An antibody Fv against the thiamine biosynthesis protein ThiS

The surface of ThiS from Aliidiomarina minuta that this antibody covers consists mostly of loops, together with a short helix and neighbouring strands. It mixes hydrophobic side chains with acidic groups and exposed backbone. All structures and binding effects described here are computed rather than measured.

The target sequence: MIAQLVLFIIRRFPVQIIFNQQRLEISTGLSISALLEQQNIPIQGVAVAVNNEVIPRSLWQEVGIQEQDQVAVFQAVAGG

The starting Fv: VH: QVQLQESGPGLVAPSQSLSITCTVSGFSLSYFRVNWVRQPPGKGLEWLGMIENSGSTYYNSALKSRLSISKDNSKSQVFLKMNSLHTDDTARYYCARDSPEGMAYWGQGTTVTVSS VL: DIVLTQSPASLSASVGETVTITCRASGNIYNDLAWYQQKQGKSPQLLVYYASILADGVPSRFSGSGSGTQYSLKINSLQPDDFGSYYCQHHNGPRTFGGGTKLEIK

Structure prediction before any mutation:
Amino acid sequence: MIAQLVLFIIRRFPVQIIFNQQRLEISTGLSISALLEQQNIPIQGVAVAVNNEVIPRSLWQEVGIQEQDQVAVFQAVAGG
Amino acid sequence: QVQLQESGPGLVAPSQSLSITCTVSGFSLSYFRVNWVRQPPGKGLEWLGMIENSGSTYYNSALKSRLSISKDNSKSQVFLKMNSLHTDDTARYYCARDSPEGMAYWGQGTTVTVSS
Amino acid sequence: DIVLTQSPASLSASVGETVTITCRASGNIYNDLAWYQQKQGKSPQLLVYYASILADGVPSRFSGSGSGTQYSLKINSLQPDDFGSYYCQHHNGPRTFGGGTKLEIK
């Protein structure tokens, strides 16, 4: 019994990502859309890359964020 | 329409290598992750590994020394290779698209028999 | 690594009955649990994700519940088409499956 209690060390499966070059802990299974909403990021004029691949806005609800993903949110137009 | 289709060798001798191709359509491997799953006859599902949109791979820890997953985005193909086959690697092999909502799209699977 | 233990391993039931299948995780999985149905000779089909959300097209007589380490799939009013195998899956990190539950017609 006591040995089993010690083995209940909290085994966390945190979803930790790199969000704009900073470590961020998020709920598992978030889509890009859900992440942006959770972080209060307005979607107008922004682009999103996951692991250095720009993801079209039409896919933001289908593409999920996983452990150790690198997510960058940036302005789509910075001047020409 | 999202589709996945596995193609493999059917019969392979023990100690040889297995190569299976998953051909996808209706989505891009540049944006979506793909899982490999197998099912021995009369037994349950076993997750083998996943390839990310970036090309990074993750494997079932019990099998990772024998597994290699790769892809060719331009051909819409994901590849599974397994070395040093045993007869208990006999199974139906599936590829499936990963998403935040689980694995909603599966291929029909291809049966591989490992027999001497 | 998370281990999922399904029970029962097999279950016989009649059309019209209500059944419950359970999935116990070796540690907290924070509702990152999916359920799949597999009919004989077919590919698995997603039923439930995030422990309790029904996938598109799944009849409302299916329901998932649970939290922490204890999860359940309930099937109300079994139909002939519901017989087959059911799998839980931890859908974070390694996509580990439970051992399965075979649901057979009595």

Heavy and light chain residues carry the prefixes H: and L:, and unprefixed residues belong to the target. Numbering is sequential along each chain. Each round is compared with the working design, the best so far.

The first round, L:Y30I/L:D32L, alters CDR-L1, where L:Tyr30 grazes Arg12 and Phe13 and L:Asp32 rests on Thr28. The predicted outcome is a decline in binding. The variant has no reliable pose. Aliphatic side chains may suit this partly polar edge poorly, but the swaps cannot be judged separately.

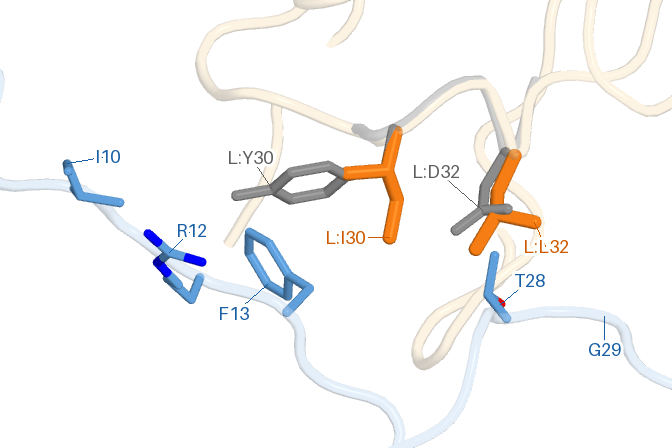
L:Y30I/L:D32L overlaid on the earlier pose near Arg12, Phe13 and Thr28, with old side chains gray, new ones orange and target residues blue. The close-ups each come from a single predicted structure, whose polar contacts are dashed; the text counts only contacts that most of the models share.

Round two, H:P100Q, replaces a CDR-H3 proline that lies against Gly29, Leu30, Ser31, Val63 and Gly64. In this variant, predicted recognition is poorer. Its placement is uncertain, and a flexible glutamine probably cannot reproduce the close fit of the ring.

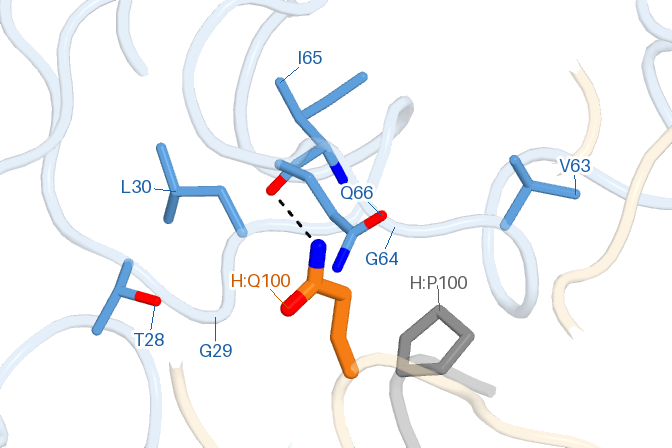
H:P100Q near Gly29, Leu30, Val63 and Gly64.

In CDR-H1, H:Phe32 covers Leu59, Glu62 and Val63. With H:F32K, predicted binding weakens. No dependable pose emerges. Lysine could pair with Glu62, but that apparently does not repay the loss of a ring against this largely hydrophobic patch.

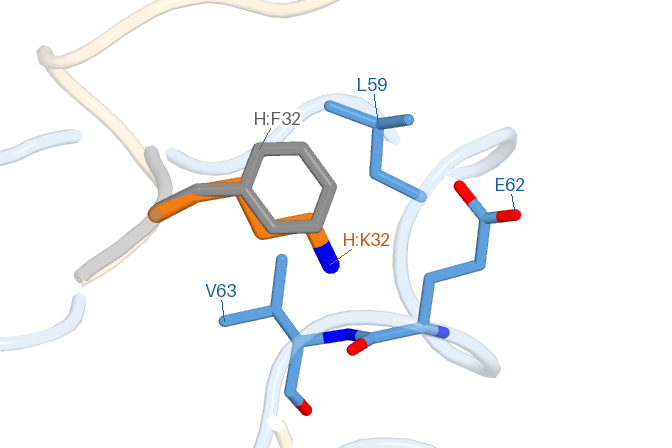
H:F32K overlaid on the earlier pose beside Leu59, Glu62 and Val63.

Round four, H:S54L/H:P100I, changes the CDR-H2 serine touching Asn51 and the proline between the Gly29 and Gly64 loops. The computed result is a decline, with no settled pose. Hydrophobicity alone may be unable to replace proline, although the leucine could also be responsible.

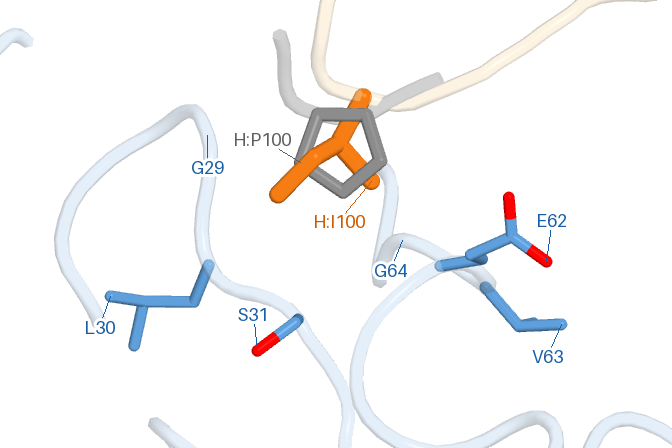
H:P100I among Gly29, Leu30, Ser31, Val63 and Gly64.

H:P100D puts an acid into the same contact with Leu30, Val63 and their neighbours. Recognition is predicted to be poorer. The pose is again unresolved, and burying a carboxylate against nonpolar groups and backbone is probably costly.

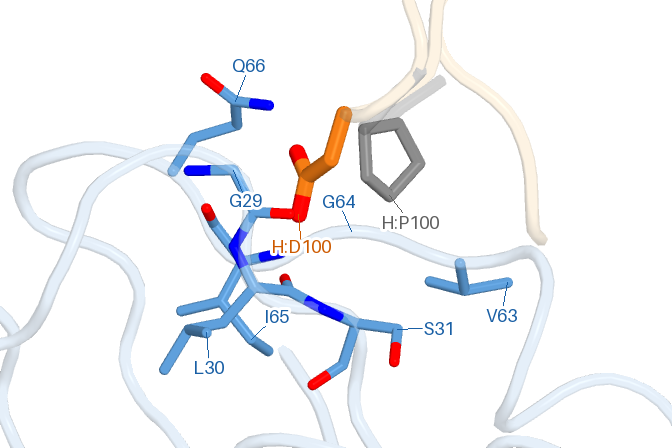
H:P100D overlaid on the earlier pose near Gly29, Leu30, Val63 and Gly64.

Round six, H:F32H/H:Y58Q, changes the ring on Leu59, Glu62 and Val63 and a CDR-H2 tyrosine that brushes Glu67. With this pair, predicted binding improves greatly, and it becomes the working design. H:His32 only skims the patch, H:Gln58 makes no lasting contact, and H:Pro100 now reaches Glu62. These contacts hardly explain so large a gain, and neither swap is isolated.

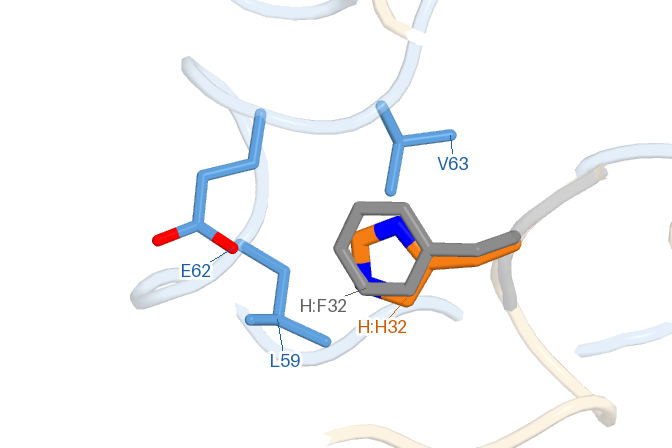
H:F32H beside Leu59, Glu62 and Val63.

H:S99V replaces a CDR-H3 serine in marginal contact with Glu62. The predicted outcome is an improvement, and the swap is kept. Valine touches Glu62 just as lightly, while H:Pro100 loses Leu30. The contacts offer no explanation, though a branched side chain might restrain the loop.

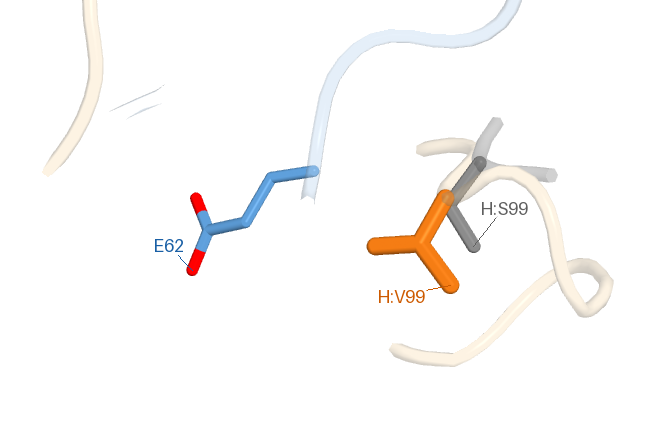
H:S99V beside Glu62.

In round eight, H:S30K lengthens a CDR-H1 residue that rests on Glu53. Predicted recognition is essentially intact, and the swap is not adopted. Lysine keeps the contact and adds a salt bridge to Glu53, perhaps worth little because water competes for both charges.

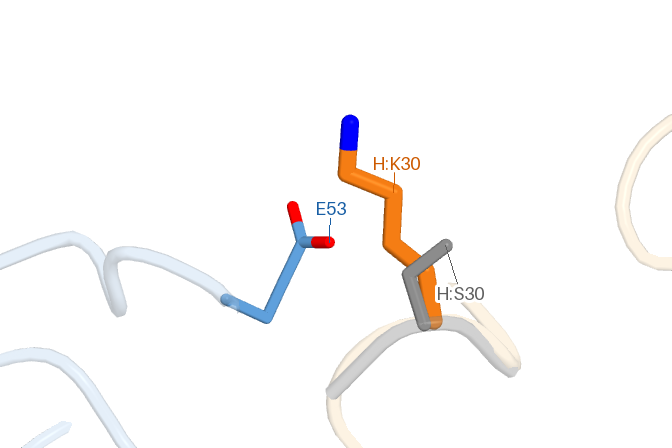
H:S30K beside Glu53.

Round nine, H:H32F/L:Y50R, replaces the histidine skimming Leu59, Glu62 and Val63 and a CDR-L2 tyrosine that initially bonded to the Gly29 backbone but now has no stable contact. With both swaps, predicted binding improves, and both are carried forward. Phenylalanine again sits firmly on the patch, whereas L:Arg50 finds no consistent partner at this stage. Restored packing is a plausible reason, but the arginine may contribute.

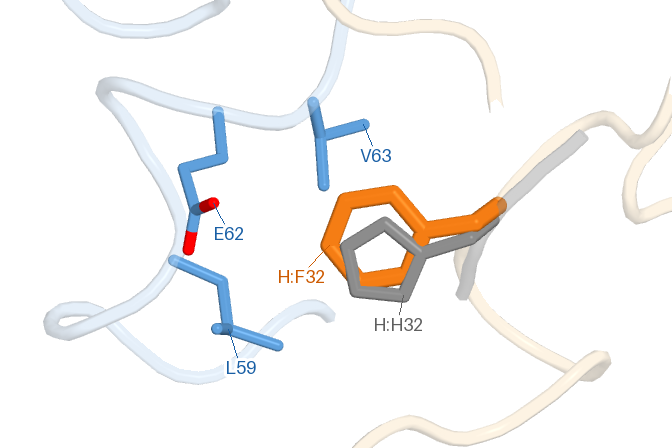
H:H32F beside Leu59, Glu62 and Val63.

H:F32K is next tried in this newer background, removing the ring from Leu59, Glu62 and Val63. The predicted outcome is a steep decline. No credible pose is found, which supports the inference that this patch prefers a flat ring to a flexible, charged chain.

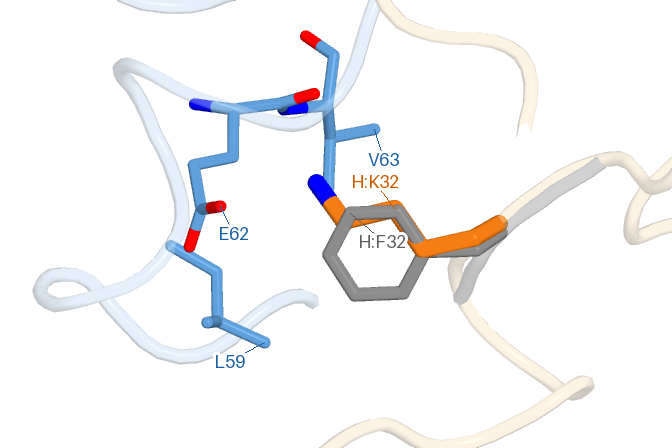
H:F32K overlaid on the earlier pose at Leu59, Glu62 and Val63.

Round eleven, H:E52R, reverses a CDR-H2 charge lying close to Asp69. In this variant, predicted recognition is better, and it becomes the working design. Arginine makes only glancing contact with Glu67 and Asp69, so the gain probably reflects relief of repulsion more than a specific new bond.

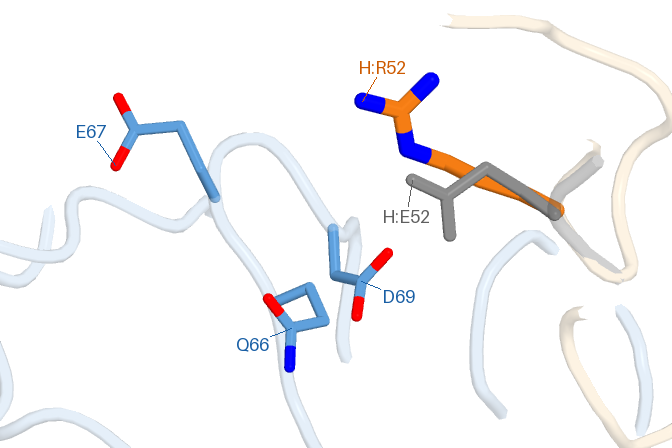
H:E52R near Gln66, Glu67 and Asp69.

Round twelve is H:R33D/H:P100Q. H:Arg33, in CDR-H1, hydrogen bonds to the Gly64 backbone, lies along Gln66 and forms a salt bridge with Asp69, while H:Pro100 contacts Leu30, Ser31, Glu62, Val63 and Gly64. With these swaps, predicted binding weakens sharply. H:Asp33 merely brushes Gln66, and H:Gln100 retains only Ser31. H:Arg52 engages Asp69 and the Glu67 backbone, and L:Asp32 bonds to Thr28, but these gains apparently cannot offset the losses.

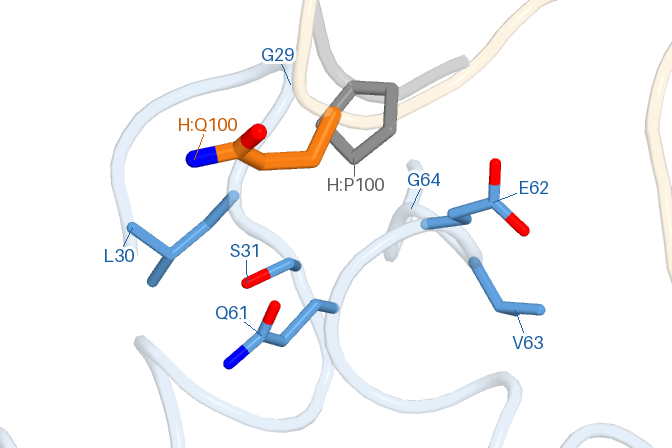
H:P100Q near Leu30, Ser31, Glu62, Val63 and Gly64.

H:P100Q is then made alone, again removing the ring that spans Leu30, Ser31 and Glu62 to Gly64. The computed outcome is a large decline. Glutamine touches Ser31 and hydrogen bonds to the backbone of Gln61 and Glu62. H:Val99 settles on Glu62 and H:Glu101 on Gly29, but L:Arg95 loses its hydrogen bond to Gln66. The new bonds seem a poor exchange for proline's fit. Since this swap suffices for a large loss, the cost of H:R33D remains unknown.

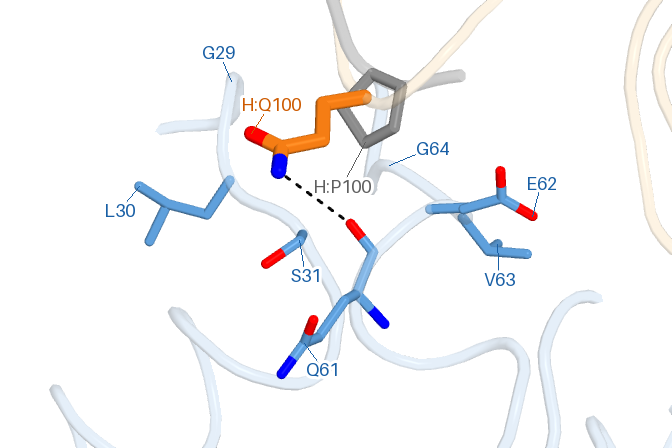
H:P100Q near Ser31, Gln61, Glu62 and Val63.

Round fourteen, L:D32V/L:N92Y, changes residues in CDR-L1 and CDR-L3 that both rest on Thr28. Predicted recognition is poorer. Valine stays on Thr28, while tyrosine lies against Pro14. H:Arg52 gains bonds to Asp69 and the Glu67 backbone, but the link from L:Arg95 to Gln66 disappears. The bulkier tyrosine may displace the light chain, although either swap could be responsible.

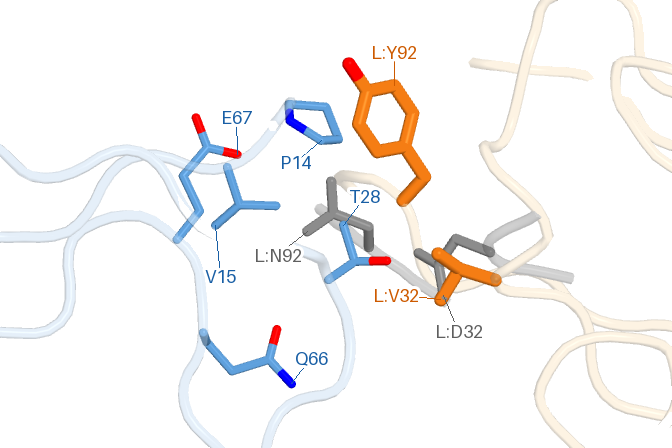
L:N92Y/L:D32V near Pro14, Thr28 and Gln66.

Round fifteen, H:P100Q/L:N31D, changes the proline against the Leu30 and Val63 loops and a CDR-L1 asparagine with no persistent contact. With this pair, predicted binding weakens greatly. L:Asp31 likewise finds no partner. Glutamine again touches Ser31 and bonds to the Gln61 and Glu62 backbone, H:Glu101 meets Gly29, and L:Arg95 releases Gln66. The resemblance to round thirteen suggests that the proline swap dominates.

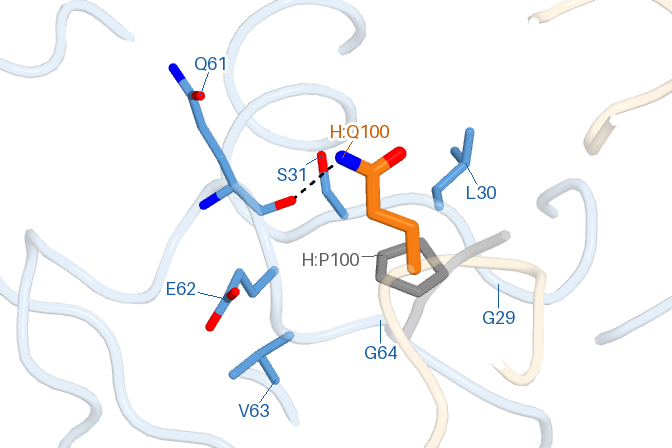
H:P100Q near Gly29, Ser31, Gln61 and Glu62.

The best design overall is that of round eleven, carrying H:E52R/H:Y58Q/H:S99V/L:Y50R. It is predicted to bind far better than the starting Fv, with a confidently modelled interface. In that model, L:Arg50 hydrogen bonds to the Thr28 backbone and H:Arg97 forms a salt bridge with Glu62.

Its sequence: VH: QVQLQESGPGLVAPSQSLSITCTVSGFSLSYFRVNWVRQPPGKGLEWLGMIRNSGSTQYNSALKSRLSISKDNSKSQVFLKMNSLHTDDTARYYCARDVPEGMAYWGQGTTVTVSS VL: DIVLTQSPASLSASVGETVTITCRASGNIYNDLAWYQQKQGKSPQLLVYRASILADGVPSRFSGSGSGTQYSLKINSLQPDDFGSYYCQHHNGPRTFGGGTKLEIK

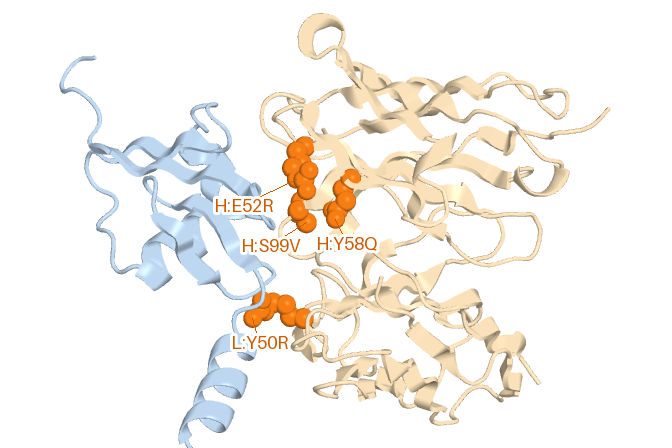
The final complex, with the target pale blue, the binder pale orange and side chains that differ from the start as orange spheres.

The predictions favor a binder that keeps compact, rigid H:Pro100 between the Leu30 and Val63 loops, where every variant with glutamine, isoleucine or aspartate fares worse. They favor an aromatic ring at H:32 over Leu59 and Val63, probably phenylalanine, and disfavor lysine there. H:Tyr31 extends this packing across Glu53, Ile55, Pro56 and Leu59, and H:Asn53 bonds to Asn51 and the Val50 backbone, though neither is varied.

Near Asp69, the predictions favor positive charge, with H:Arg33 supplying the salt bridge and arginine preferred to glutamate at H:52. Valine is preferred to serine at H:99, while H:Gln58 and L:Arg50 are supported only in combination with other swaps. On the light chain, the models favor retaining small polar L:Asp32 and L:Asn92 at Thr28, L:Tyr30 near Arg12 and the bond from L:Arg95 to Gln66, and avoiding the paired hydrophobic swaps tried on that side. An added salt bridge to Glu53 brings no clear predicted benefit, and extra hydrogen bonds do not compensate for lost packing at the centre.